Side-chain swaps in a minibinder against a Berkelbacteria VOC family protein

Target, a VOC family protein from Berkelbacteria bacterium: MDSIVHFEIPVNVPKEAKKFYNEVFGWNISQWGQQEYWMAVTTEVDEQSQRPKNPGAINGGIFKREGVFKGPIVTIAVADIETALSKIEVAGGKKVRGKEPVGEMGWTAYFEDNQGNLMGLWQSKA

Starting binder: GYDEMIEFLERYLDDPDPEFVRMTRLLIRYLRRVMKNGENEAIALRLMSIAFSYLLWMRDERRARQ

The predicted pose of the binder on its target:
């Protein structure tokens, strides 16, 4: 079974979105770099045990809305992106952005499911 | 520029999971290379968020199985 490992939330006013998610849901949101991108940490660890307090939680990013990124997107980890994209096309979806490397860490891609939703893929290199 | 991002990632290097720490160091090295080469920052930051979220997910999965 391929799990969701990441989410992305495009927003119109990042400073206001950061405040909203922190105040309403307690998300730990940190600005990354000088571009309007924020890492949203929704996972907690117990400081003493270092175990997750909320197993199954995922982390994500918040960024200024742009281009095709109109709403929230989840990212699914797969063993092989090209195999997944082939299965997606057979099942009625389509590739939106092909396999792209992320340094030595892995690869990403984006697809549209058979319902018109934009979705992400991740393949770890190791 | 990228100082806040590196400081954020560096806070995780004291984690007891050695594979997580090793991979986080590789991610920091990649970020420094992207900064030096002048690659598209917005794209790089998004891709790094995905990669780091996966590292956190894998670490948490390993600990949940104890």
């Amino acid at each position: 079974m391929d799990s969701i490992v990441h989410f992305e939330i495009p927003v119109n006013v990042p400073k206001e979105a950061k405040k909203f998610y922190n105040e309403v849901f307690g998300w730990n949101i940190s600005q990354w770099g000088q571009q309007e991108y924020w890492m949203a940490v929704t996972t907690e660890v117990d400081e003493q045990s270092q175990r997750p307090k909320n197993p199954g939680a995922i982390n994500g990013g918040i960024f200024k809305r742009e281009g095709v990124f109109k709403g929230p997107i989840v990212t699914i980890a797969v063993a092989d992106i090209e195999t997944a994209l082939s299965k997606i096309e057979v099942a009625g979806g389509k590739k939106v952005r092909g396999k792209e490397p992320v340094g030595e860490m892995g690869w990403t891609a984006y697809f549209e499911d058979n319902q018109g939703n934009l979705m992400g893929l991740w393949q770890s290199k190791a | 520029g990228y100082d806040e991002m590196i400081e954020f990632l560096e806070r995780y290097l004291d984690d007891p999971d050695p594979e997580f720490v090793r991979m986080t160091r590789l991610l920091i090295r990649y970020l420094r290379r992207v900064m030096k080469n002048g690659e598209n920052e917005a794209i790089a930051l998004r891709l790094m968020s995905i990669a780091f979220s996966y590292l956190l997910w894998m670490r948490d999965e390993r600990r949940a199985r104890q």

All structures and outcomes here are computed predictions, and none has been checked by experiment.

Round 1. L26K replaces a helix 2 leucine that grazes the target's Glu104 and Met105. My guess from the model is that binding is about unchanged from the parent (the best design so far, here the starting binder), so the swap is dropped. Lysine grazes the same pair, suggesting that this peripheral position contributes little.

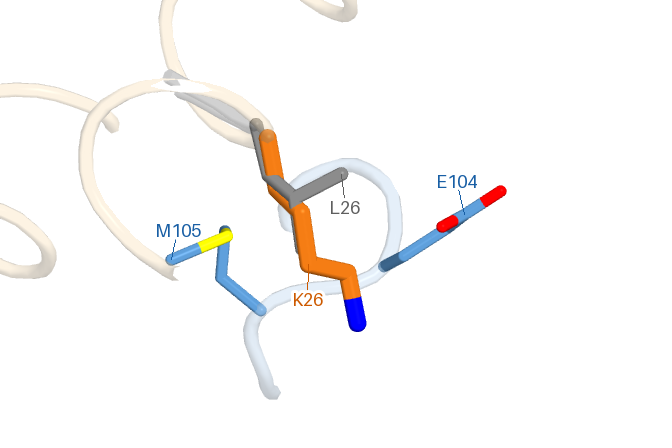
L26K beside target Glu104 and Met105, with the old side chain gray, the new one orange and target residues blue. Each close-up shows one of several predicted models, with close polar atoms joined by dashes; some don't hold up in repeat predictions, and the text doesn't count them.

Round 2. L47A, S53N and R63W alter helix 3. Leu47 touches target Val102 and Thr108, Ser53 meets His6 and hydrogen-bonds to the Asn59 backbone, and Arg63 contacts Gln50, Arg51 and Pro52. In predicted binding the variant is on par with the parent, which stays. Ala47 retains only Val102, Asn53 moves its hydrogen bond to His6, and Trp63 rests on Arg51. Gains and losses may cancel.

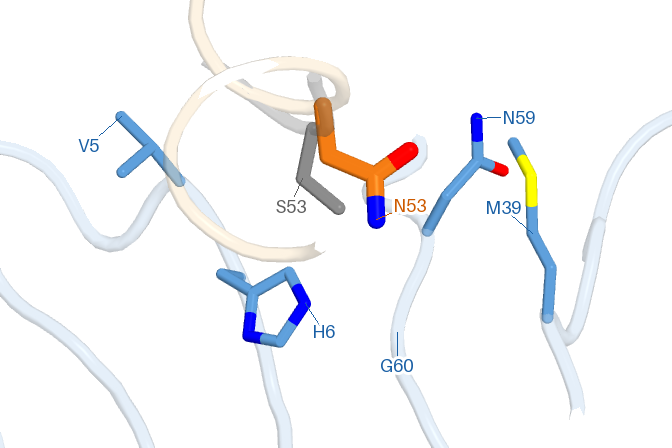
S53N with target His6, Met39 and Asn59.

Round 3. Y12V, M23S and E41D span all three helices. Tyr12 brushes target Val41, Met23 lies against Met105, and Glu41 hydrogen-bonds to Gln35. It would seem that predicted affinity is lower, and the swaps are discarded. The variant cannot be placed reliably on the target. Shortening these side chains could cost contacts or helix stability, but no single swap can be blamed.

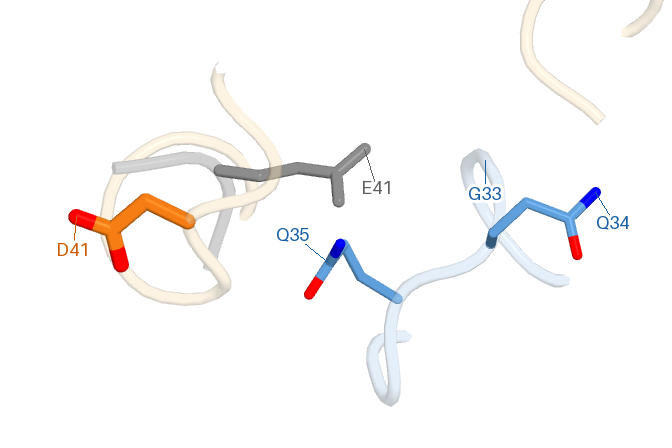
The E41D site near target Gly33, Gln34 and Gln35.

Round 4. L45F changes a helix 3 leucine lying against target Trp32 and Tyr37. With this swap, computed binding stays put, and the parent is retained. Phenylalanine keeps both aromatic neighbors and also reaches Gly33 and Glu36. The site apparently has room for a ring, though the wider contact brings no clear benefit here.

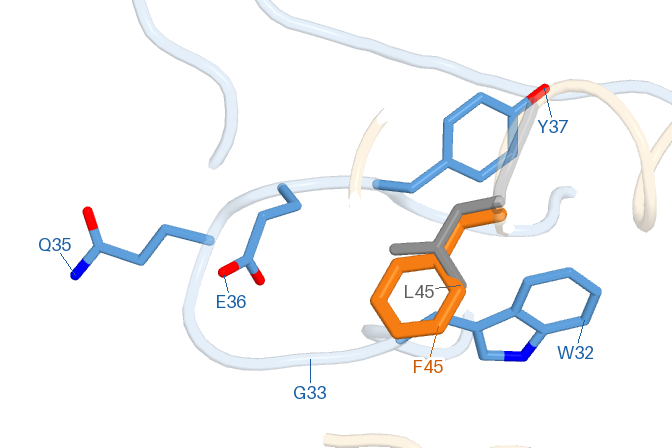
L45F among target Trp32, Gly33, Glu36 and Tyr37.

Round 5. L47Q puts an amide in place of the leucine that touches target Val102 and Thr108. The screen predicts stronger binding, and the variant becomes the parent. Gln47 keeps only Val102, and binder Ser53 loses its hydrogen bond to target Asn59, so the contacts do not explain the gain. A polar group may suit this spot near the target's acidic Glu100.

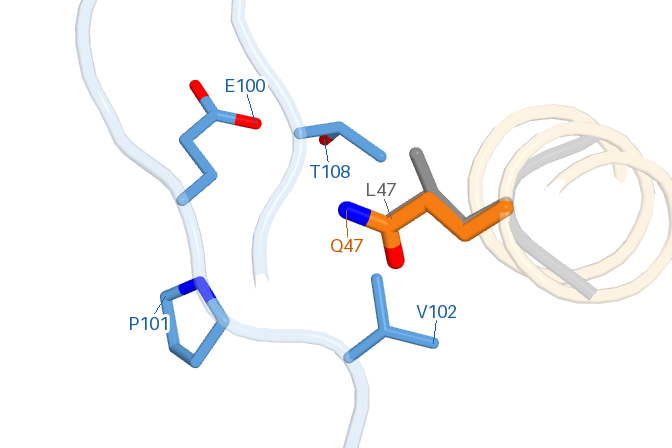
L47Q with target Glu100, Val102 and Thr108.

Round 6. S53Y enlarges the serine that sits against target His6 and Asn59. This binder is predicted to grip the target far worse, and the swap is rejected. Tyrosine additionally presses on Met39 and Gly60, while binder Leu45 loses target Trp32. Since asparagine is tolerated here in round 2, the ring is probably too bulky and disturbs how helix 3 sits.

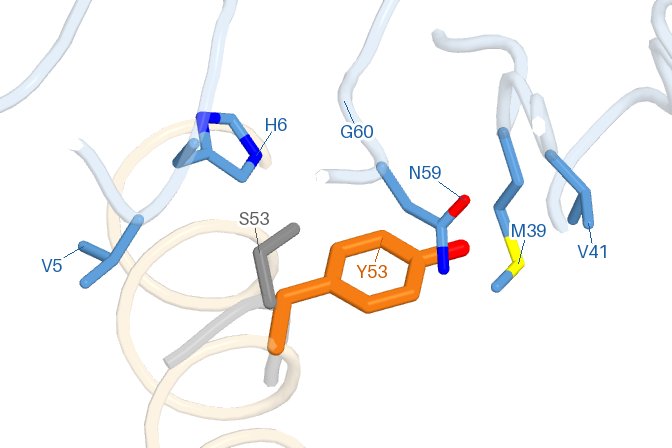
S53Y among target His6, Met39, Asn59 and Gly60.

Round 7. L31A trims a helix 2 leucine with no persistent target contact. My reading of the model is that it strengthens binding, and it is carried forward. Alanine makes no steady contact either, but binder Gln47 now hydrogen-bonds to target Glu100, Ser49 reaches Trp32, and Ala51 reaches Met105. The effect is presumably indirect, perhaps through how the binder's helices settle together.

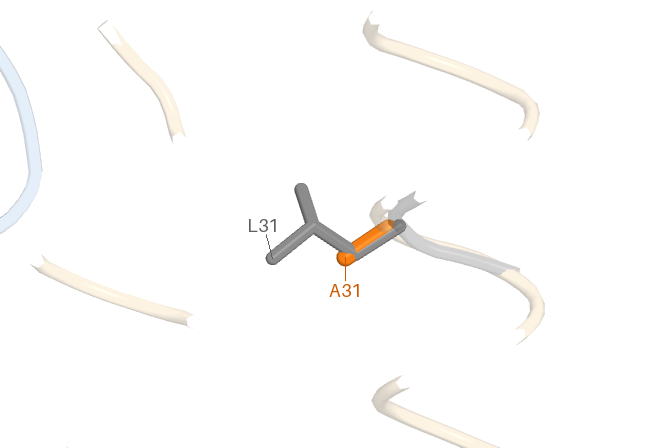
L31A, with no target residue near enough to be drawn.

Round 8. E4R in helix 1 accompanies A42L and L45F in helix 3. Glu4 skims target Gln31, Trp32 and Gly33, Ala42 skims Glu36, and Leu45 lies on Trp32 and Tyr37. In predicted binding the variant is superior to the parent, and all three swaps are kept. Arg4 hydrogen-bonds to Gln31 and leans on Trp32, Leu42 reaches Phe63 and Glu66, and Phe45 adds Gly33. Longer side chains plausibly cover more of the target. L45F alone is neutral in round 4, which points toward the other two or the combination.

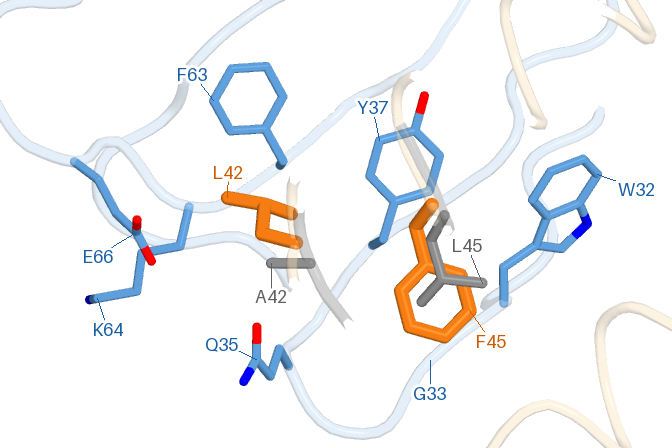
L45F and A42L with target Trp32, Tyr37, Phe63 and Glu66.

Round 9. A51S and L56I both fall in helix 3, where Ala51 touches target Met105 and Trp122, and Leu56 touches Asn59. Modelled affinity appears to remain where it was, so neither is adopted. Ser51 holds the same partners, probably because it is nearly as small as alanine, while Ile56 exchanges Asn59 for Thr43.

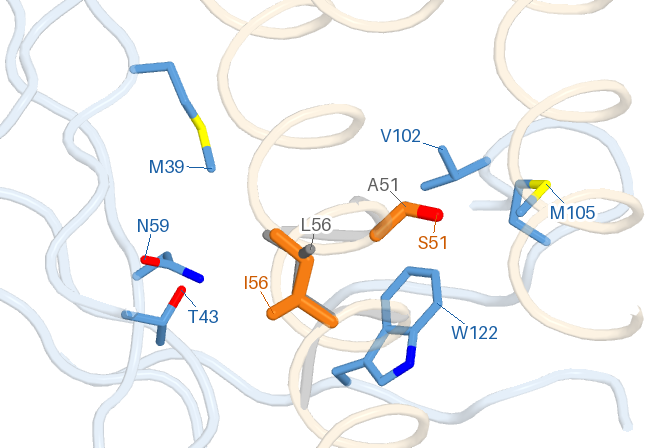
A51S and L56I with target Thr43, Asn59, Met105 and Trp122.

Round 10. L27M replaces a helix 2 leucine resting on target Met105. If this swap is made, predicted binding holds level, and the parent stands. The flexible methionine keeps Met105 and extends to Trp32, but binder Leu55 loses Met105 and Arg46 loses a hydrogen bond to target Tyr110. These shifts may offset one another.

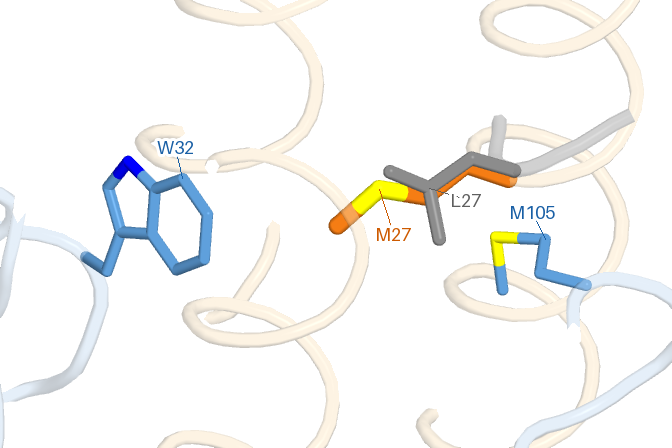
L27M with target Trp32 and Met105.

Round 11. L26I revisits the helix 2 leucine that now only brushes target Met105. The screen predicts essentially unchanged binding, and leucine stays. Isoleucine sits more firmly against Met105, yet it fares like the lysine of round 1, again suggesting that this edge position is indifferent to side-chain chemistry.

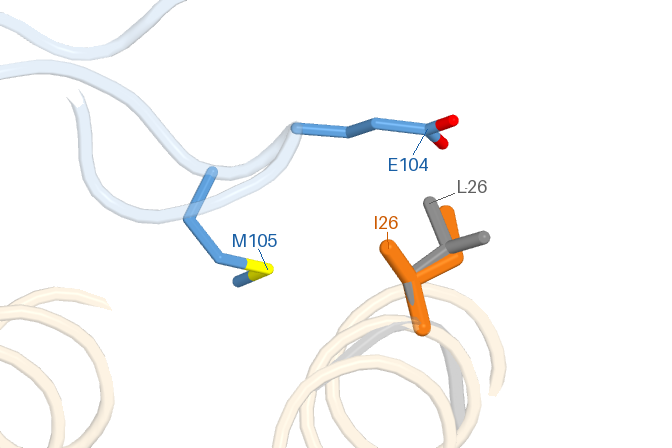
L26I beside target Glu104 and Met105.

Round 12. F45L and M48R alter helix 3, where Phe45 covers target Trp32, Gly33 and Tyr37, and Met48 lightly meets Trp32 and Val102. With these swaps, the predicted grip is far worse, and both are discarded. No dependable bound arrangement emerges. Earlier parents dock with Leu45, so Arg48 is the likelier cause, perhaps by forcing a charge into nonpolar surroundings, although it is never tested alone.

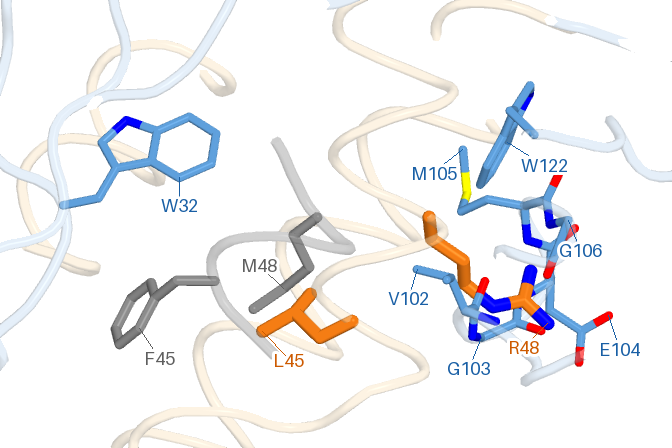
F45L and M48R drawn on the parent's pose, with target Trp32, Val102, Met105 and Trp122.

Round 13. I50L changes a helix 3 isoleucine lying against target His6, Thr108 and Trp122. I take the model to show no real change in binding, and the parent is kept. Leucine preserves these partners and adds Thr75. Its similar size and hydrophobicity probably let it fill the same space.

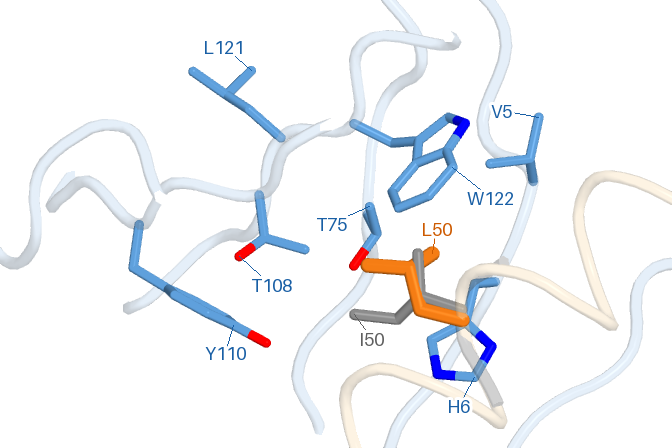
I50L among target His6, Thr75, Thr108 and Trp122.

Round 14. L9I, L27V and A64F place one swap in each helix. Leu9 grazes target Trp32, Leu27 rests on Met105, and Ala64 grazes Arg51. Predicted binding is inferior to the parent's, so none is retained. Ile9 meets Trp32, Val27 keeps Met105, and Phe64 finds Pro55, but binder Gln47, Leu55 and Leu56 lose their contacts with target Glu100, Met105 and Asn59, respectively. The β-branched isoleucine and valine may unsettle the helices, though no swap is isolated.

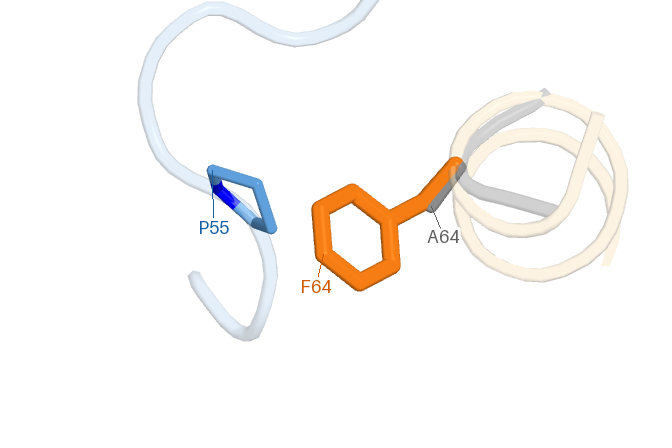
A64F beside target Pro55.

Round 15. L42I replaces the helix 3 leucine touching target Phe63 and Glu66. Predicted affinity would seem to be much as it was, and Leu42 remains. Isoleucine contacts Tyr37 instead, so either neighboring aromatic residue may serve as a partner for an aliphatic side chain here.

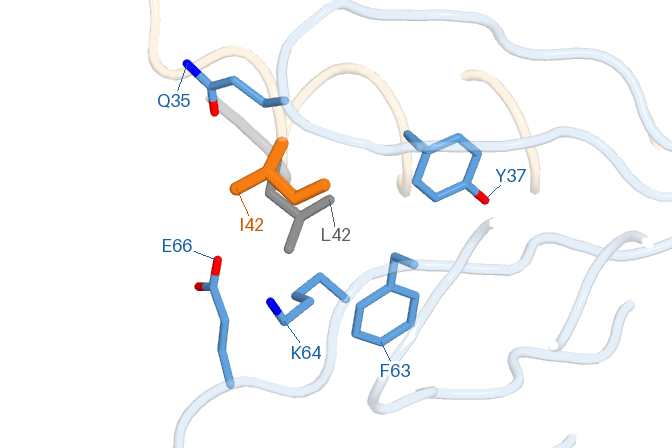
L42I with target Tyr37, Phe63 and Glu66.

Round 16. R46M removes a helix 3 arginine that forms a salt bridge with target Glu8, hydrogen-bonds to Tyr110, and lies against Tyr37, Phe63 and Phe69. Computed binding stays about level, and the parent is unchanged. Methionine contacts Glu8, Tyr37, Phe69 and Tyr110 without those polar bonds. A long side chain among the aromatic rings may matter more than the charge.

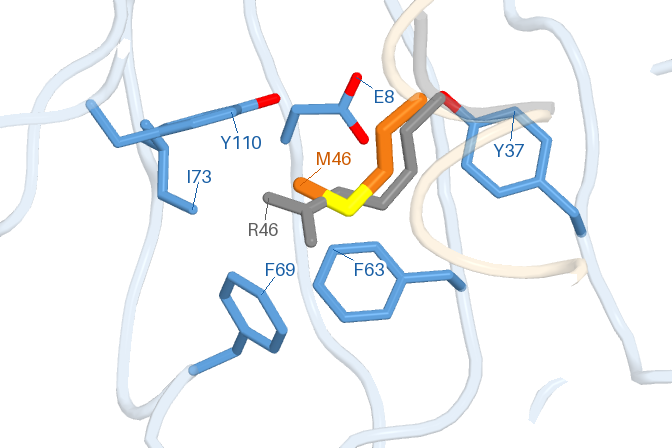
R46M among target Glu8, Tyr37, Phe69 and Tyr110.

Round 17. I50S puts a small polar residue where isoleucine touches target His6, Thr108 and Trp122. The screen predicts similar binding, and the swap is not taken up. Ser50 gives up Thr108 and Trp122 but hydrogen-bonds to His6 through both side chain and backbone, which may compensate for the lost nonpolar contact.

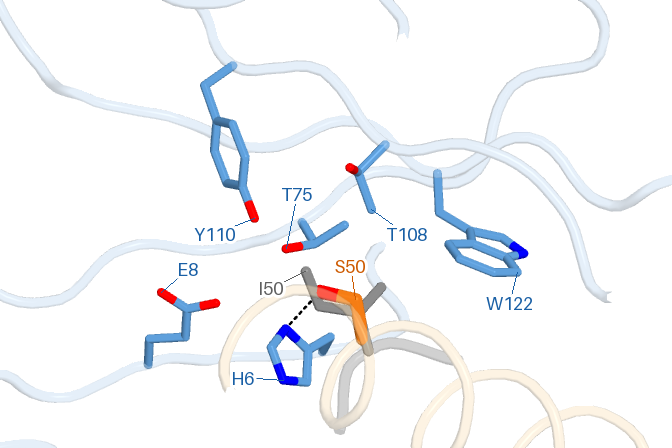
I50S with target His6, Thr108 and Trp122.

Round 18. P18E changes a helix 2 proline with no lasting target contact, and S49A changes a helix 3 serine that touches target Trp32 and Tyr37 and hydrogen-bonds to the latter. With both, the binder is predicted to grip the target better, and they are kept. Glu18 likewise makes no steady contact, while Ala49 retains both aromatic neighbors without the hydrogen bond. Alanine may suit this aromatic patch, and either swap could stabilize its helix, but their contributions cannot be separated.

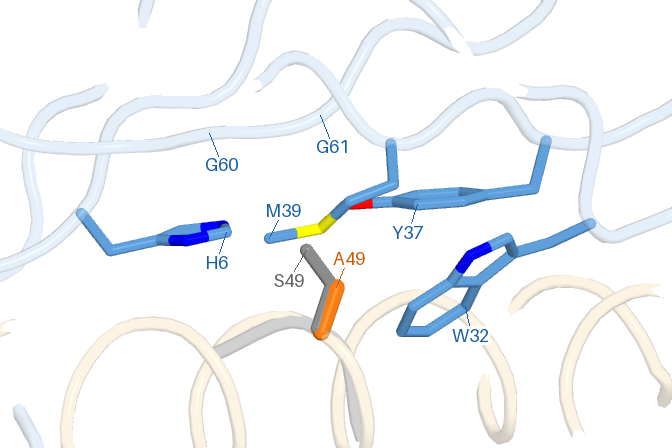
S49A with target His6, Trp32, Tyr37 and Met39.

The round 18 variant is the best overall, carrying E4R, P18E, L31A, A42L, L45F, L47Q and S49A. Its interface is modelled with confidence, and its predicted binding is far better than that of the starting binder.

Final binder: GYDRMIEFLERYLDDPDEEFVRMTRLLIRYARRVMKNGENELIAFRQMAIAFSYLLWMRDERRARQ

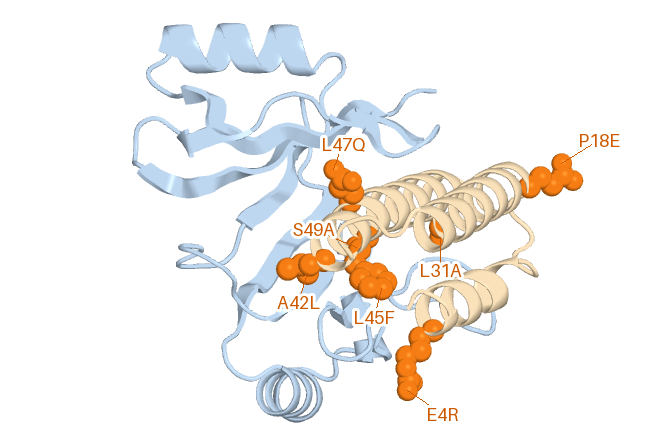
The final complex, with the target pale blue, the binder pale orange and side chains that differ from the start as orange spheres.

Against this target, the predictions favor an interface carried by helix 3, with the other helices supporting target Trp32 and Met105. Around target Trp32 and Tyr37, they favor a sizeable hydrophobic residue at binder position 45 and a small one at 49, flanked by Arg4, Met5, Phe8 and an aliphatic residue at 42. Position 46 suits a long side chain, charged or not, and 47 prefers glutamine to leucine near target Glu100. Position 50 accepts either aliphatic packing or hydrogen bonding to target His6, while 51 works with alanine or serine. Binder Tyr54 and Trp57 contact target Val5 in both the starting and final designs, but are never varied. Away from the interface, alanine is favored over leucine at 31.

The predictions argue against a bulky ring at binder position 53, where serine or asparagine fits, and probably against arginine at 48. They also disfavor shortening positions 12, 23 and 41 together, and combining Ile9, Val27 and Phe64. Extra contacts alone often leave predicted binding unchanged.